Designing a nanobody against a Campylobacterales O-methyltransferase

The target was an O-methyltransferase from Campylobacterales, possibly a single domain of the full protein. The site was a mostly helical surface near its C-terminus, where an acidic helix runs into a short loop. Every structure and binding effect described here came from computation, and none was measured.

Target sequence: MLELDFDKVIVGTFTGLYEISEQLESMGIPKAKIDVGYIELSVKARIVFLQDFAKISQHLEGSVAELGVYRGDFARYINESFRDKTLYLFDTFEGFTHSDVSKDSTMAHSLGAKHFANTSVELVLSKMPYKERCVIKKGWFPQSAVGLENERFCFVNLDCDLYEPILAGLRYFYPKMVKGGVILCHEYFSQGYVGVREAVMEFIAESSDEIYTLPIGDNLSIALIKT

Starting nanobody, 121 residues: QVQLVESGGGLVQAGGSLRLSCAASGFTVIDYGNRWYRQAPGKEREWVAAIKLGSDNTYYADSVKGRFTISRDNAKNTVYLQMNSLKPEDTAVYYCNVRRTSSDEPAVEYWGQGTQVTVSA

A model of the two together, with the target as the first chain:
Amino acid sequence: MLELDFDKVIVGTFTGLYEISEQLESMGIPKAKIDVGYIELSVKARIVFLQDFAKISQHLEGSVAELGVYRGDFARYINESFRDKTLYLFDTFEGFTHSDVSKDSTMAHSLGAKHFANTSVELVLSKMPYKERCVIKKGWFPQSAVGLENERFCFVNLDCDLYEPILAGLRYFYPKMVKGGVILCHEYFSQGYVGVREAVMEFIAESSDEIYTLPIGDNLSIALIKT
Amino acid sequence: QVQLVESGGGLVQAGGSLRLSCAASGFTVIDYGNRWYRQAPGKEREWVAAIKLGSDNTYYADSVKGRFTISRDNAKNTVYLQMNSLKPEDTAVYYCNVRRTSSDEPAVEYWGQGTQVTVSA
């Protein structure tokens, strides 16, 4: 139960999880009253899904990708789990655009284009255990994907949190997925990023393909399975 | 020529209902995913509802779920949007749209010109 008289502060966002926790501590809220446990379990579940999928999908052809890299925290696990595959990292590395933000939930609107500005290509690559396998695709998607027309993918993470980038990602990557490949859409079940769910539903509706979706156990992400 | 023509918009009081129609010519609506979008003044266009290509499955934006119903009359080559329990925030130009894509083919998409819906308090 959420309590309003400050017995505990429950952190309910994935983006900026530890930055928000540090901000709360700097405001004088004791660490013992800051509960990040639900978010930590959710993050662990998503990482375990990724690691287990990488193990069972070793036979699949194709590269891996992330759209919405931010500080590279999840990309690190993709790189490690698919160490023999090229990892394409798509981000502006300069934050959201105003048009992307204007179409999404109140949380995304309130944070604006500056929410994700705290990133760089150098920071992201410093976190990659196999950075020689990484290909940076800087710029606005899908324009940043020029040159990949014949590329195929076995795993793609869509972590843009906004309607238009998610829809563009689905439209670009799904036709390029190998059979048995997975597109992971973070925040699908989120109450704060409803644009993600709407983008997925819109994409499914426009496709002549039968698209299978499964929750992955983190209570937020959905997997789209290419068949 | 391909054409989508919306009709049925107008002024309605909050709590009221309207039925929008989208008549298609030059193609058959069942060969596409059928969609409605809306654009309020000063806002980006937003998706409202869809019928999945190849089925009767329908999908709705959270803001309209339970109040709006998309449907299709194949004999009349027409898509409808029944809007109930209208709110002032539903005020927008409503566009019908068709789009078809597959794993192997580029998307084909057509838009209507739009019909105004105004919901007074």

Residues are numbered sequentially along each chain, with no antibody scheme. Each variant was compared with the working design, the best one up to that point.

1. S103P changed a CDR3 serine that hydrogen-bonded to target D209. In silico, the variant was level with the starting nanobody, which remained the working design. Proline only grazed target S208, and binder T101 lost its packing against target E206. The serine's hydrogen bond therefore seemed dispensable.

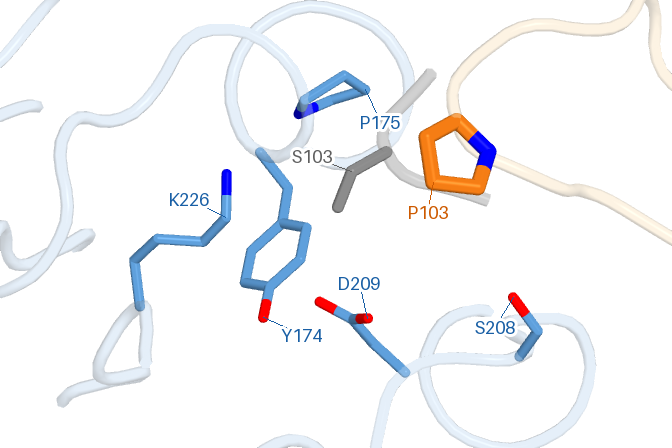
S103P with target P175, S208 and D209, the old side chain in gray, the new one in orange and target residues in blue. Dashes in these pictures mark polar contacts in a single prediction; the text follows the consensus of the predictions, so the two can differ.

2. G33M put a long side chain on a CDR1 glycine that lay just within reach of target A205. It underperformed in silico and was dropped. The complex could not be modelled with confidence, so the cause was uncertain, but there may have been too little room for methionine against the helix.

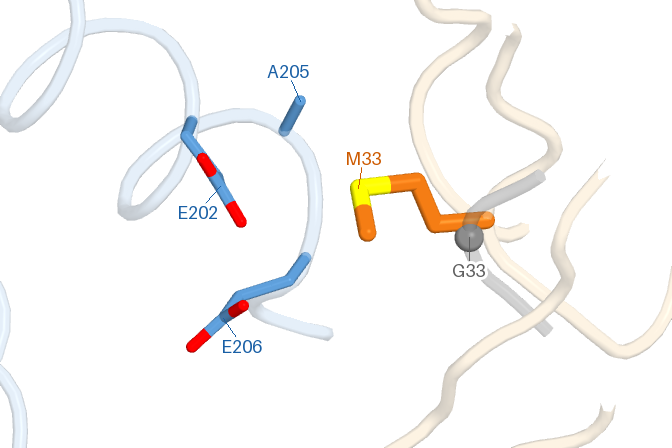
G33M with target E202, A205 and E206.

3. R99Y replaced a CDR3 arginine that formed a salt bridge with target E206 and lay against target R171, despite their like charges. This variant also underperformed in silico and was set aside. No reliable pose emerged. Tyrosine cannot form a salt bridge, and that loss plausibly outweighed any relief from repulsion.

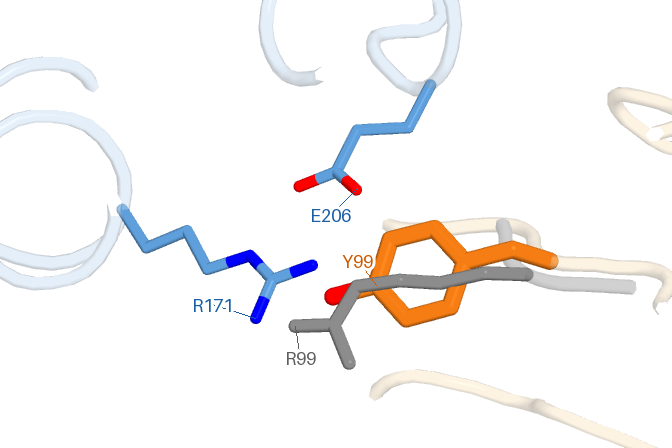
R99Y with target R171 and E206.

4. K52R+R100Q changed two binder residues. K52, in CDR2, hydrogen-bonded to the backbone of target I204, S207 and D209, while R100, in CDR3, only brushed target E206. The pair made no appreciable difference in silico and was not kept. R52 preserved those hydrogen bonds and added packing against I204, and Q100 stayed peripheral. Arginine apparently could do the lysine's job.

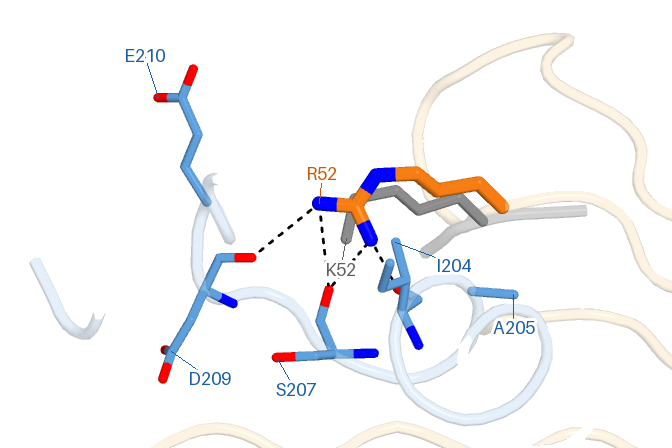
K52R with target I204, A205, S207 and D209.

5. S103G returned to the serine bonded to target D209 and removed its side chain. The variant outperformed the starting nanobody in silico and became the working design. Glycine made only a faint contact with target P175, so new contacts did not explain the gain. Its backbone freedom, which serine and proline lack, may have let CDR3 settle more comfortably.

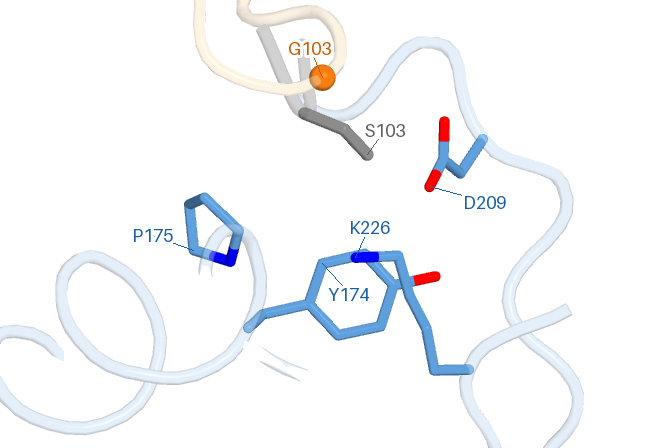
S103G with target Y174, P175 and D209.

6. K52S shortened the lysine that rested on target A205 and reached the backbone of I204, S207 and D209. In silico it underperformed by a wide margin and was discarded. The prediction gave no dependable pose. Backbone carbonyls at the end of a helix welcome a positive hydrogen-bond donor, which lysine and arginine could both deliver, whereas serine is neutral and was probably too short.

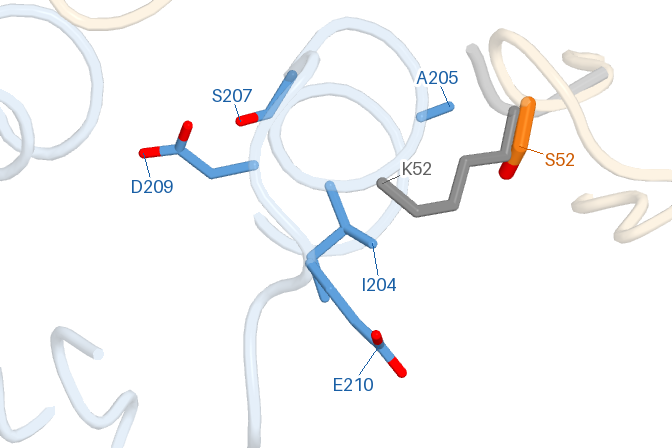
K52S with target I204, A205, S207 and D209.

7. Y59L exchanged a CDR2 tyrosine that lay across target M201 and A205. The result underperformed in silico, so tyrosine stayed. The binder's placement became uncertain. Although leucine is hydrophobic, it may have covered this nonpolar patch less well than a broad aromatic ring.

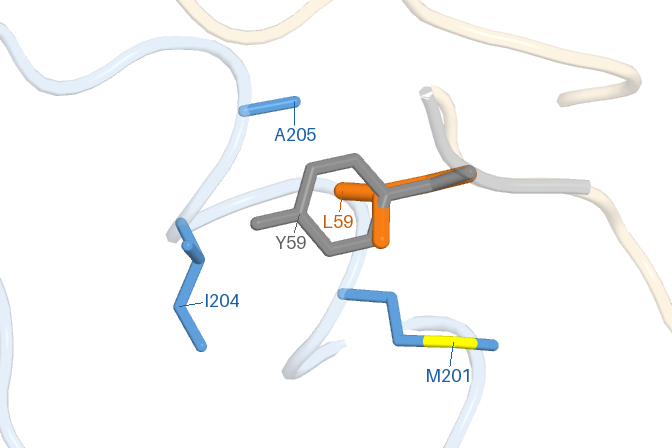
Y59L with target M201, I204 and A205.

8. R35L+S102Q altered CDR1 and CDR3 together. Binder R35 formed a salt bridge with target E206 but sat near the positive target R171, and binder S102 hydrogen-bonded to target S208. The pair outperformed the working design in silico, and both changes were carried forward. L35 lightly touched target E202, and Q102 did the same at S208. Binder R99 gained a salt bridge with E202, while binder W47 and Y59 lost packing against E202 and A205, respectively. Easing the crowding of positive charges may have helped, but neither change was tested alone.

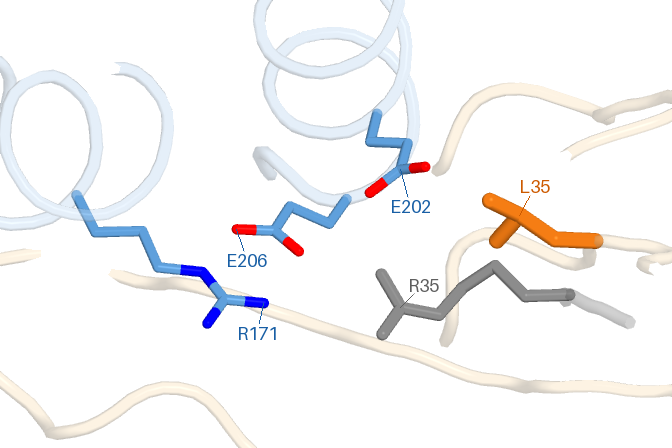
R35L with target R171, E202 and E206.

9. D104L replaced a CDR3 aspartate that formed a salt bridge with target K176. The variant matched the working design in silico and was not adopted. Leucine leaned on target P175 instead, suggesting a roughly even trade of a charge pair for a nonpolar contact.

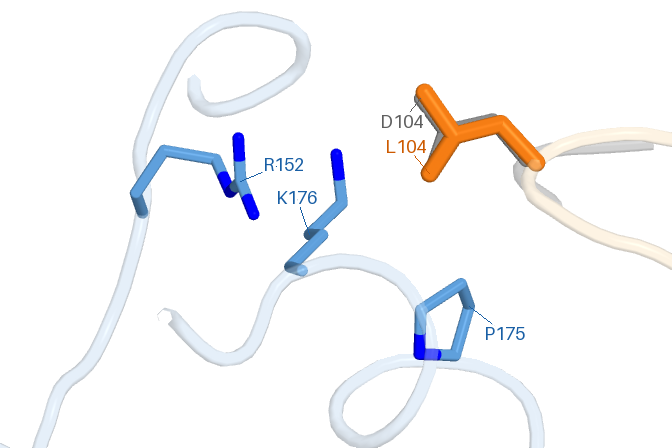
D104L with target R152, P175 and K176.

10. I51R+G103P changed a CDR2 isoleucine that scarcely reached target A205 and the CDR3 glycine that grazed target P175. The combination badly underperformed in silico and was abandoned. No trustworthy complex was obtained. Position 51 usually faces a nanobody's core, where arginine would be disruptive, and proline probably gave back the glycine's advantage. Their shares of the loss could not be separated.

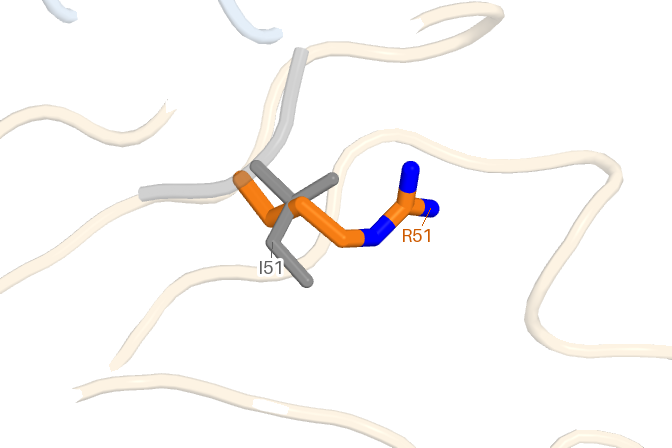
I51R, with no target residue close enough to be drawn.

11. R99H revisited the arginine near target R171, which by then formed salt bridges with both target E202 and E206. The variant underperformed heavily in silico, and arginine was retained. The model could not place the binder securely. Histidine is shorter and mostly uncharged at neutral pH, so, like tyrosine, it probably failed to satisfy the glutamates.

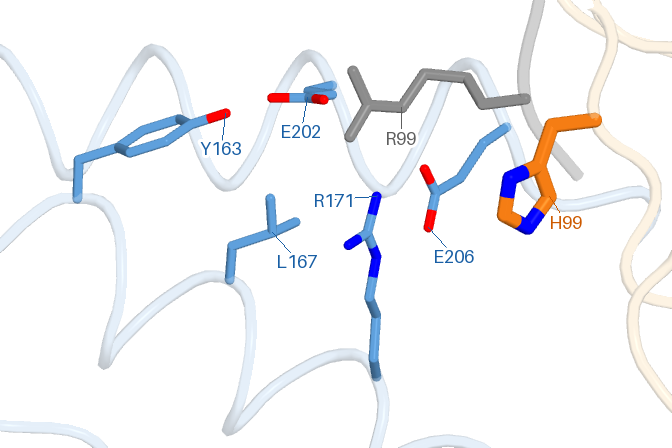
R99H with target R171, E202 and E206.

12. L53V trimmed a CDR2 leucine that shared a backbone hydrogen bond with target A205 and contacted target E206, S207 and S208. It outperformed the working design in silico and took its place. Valine kept all of this except the S208 contact, and binder W47 and Y59 regained their packing against target E202 and A205. The smaller side chain may have let the nanobody seat better on the helix.

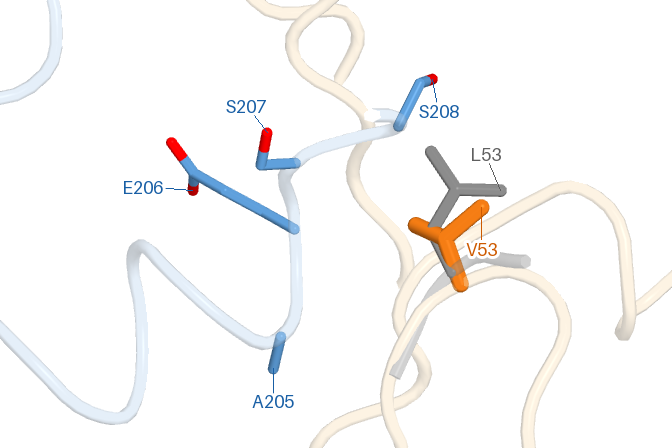
L53V with target A205, E206, S207 and S208.

13. R99I put a branched hydrophobic residue in place of the arginine paired with target E202 and E206. In silico the variant underperformed, and it went no further. Isoleucine still lay against E206, but the salt bridges were gone, and new contacts from binder D62 to target V194 and E198 did not compensate. With tyrosine and histidine, this pointed to a need for a long, positive side chain.

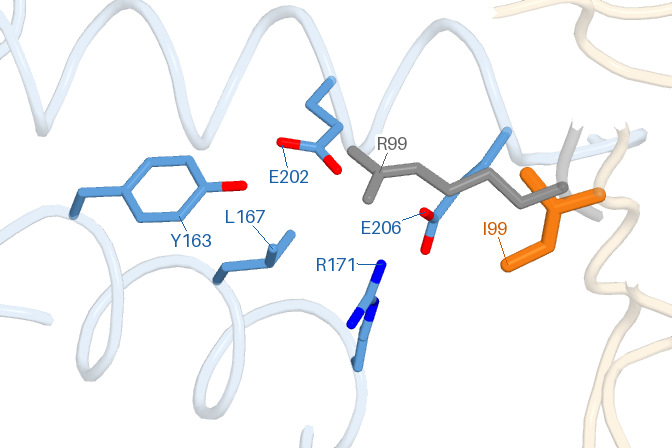
R99I with target R171, E202 and E206.

14. L35N made a polar residue of the CDR1 leucine, which had come to rest against target E202. The variant outperformed the working design in silico and was kept. Asparagine touched E202 only lightly. Binder D62 gained a hydrogen bond involving backbone with target E198, and binder R99 lost its salt bridge to E202. These shifts did not clearly explain the gain, though a neutral amide may suit a carboxylate neighbour better than leucine does.

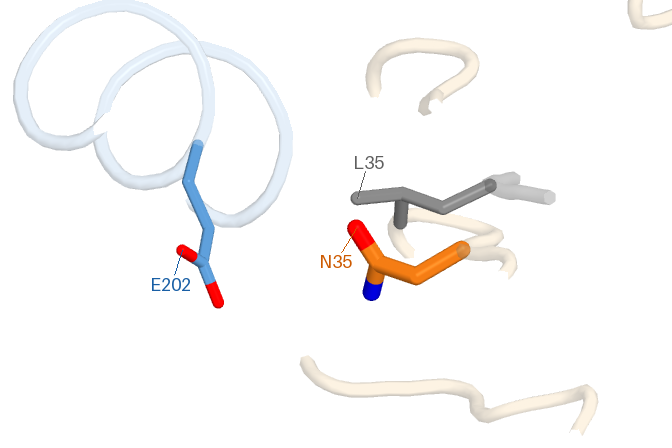
L35N with target E202.

This last variant was the best overall. Carrying R35N+L53V+S102Q+S103G, it outperformed the starting nanobody in silico by a large margin, with a confidently predicted interface.

Final nanobody: QVQLVESGGGLVQAGGSLRLSCAASGFTVIDYGNNWYRQAPGKEREWVAAIKVGSDNTYYADSVKGRFTISRDNAKNTVYLQMNSLKPEDTAVYYCNVRRTQGDEPAVEYWGQGTQVTVSA

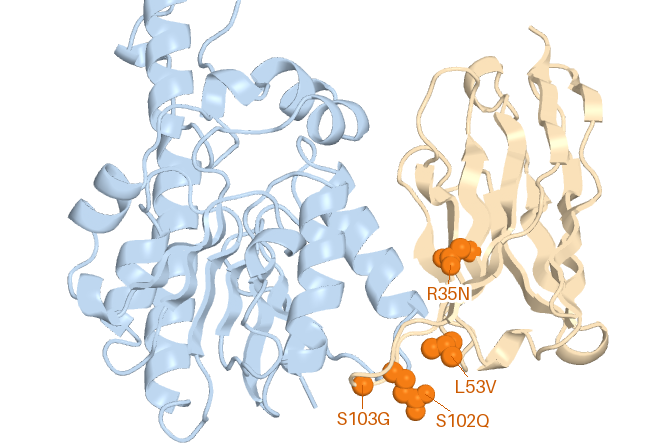
The final complex, with the target in pale blue, the binder in pale orange and the side chains that differ from the start as orange spheres.

Overall, the predictions favored a long, positive donor at binder position 52 for the backbone of target I204, S207 and D209, arginine at 99 for target E206, and tyrosine at 59 over target M201 and A205. Binder V53 and T101 added backbone hydrogen bonds along target residues 205 to 208. The framework contributed too, although it was never varied: Y37 and W47 met target E202, while E44 and D62 paired with target K103 and R197.

Around those anchors, the predictions favored modest side chains: a neutral, polar one at binder position 35, valine at 53 and glycine at 103. Position 104 accepted either aspartate or leucine. They argued against bulk at 33, a short residue at 52, leucine at 59, loss of the charge at 99, and arginine at 51 together with proline at 103.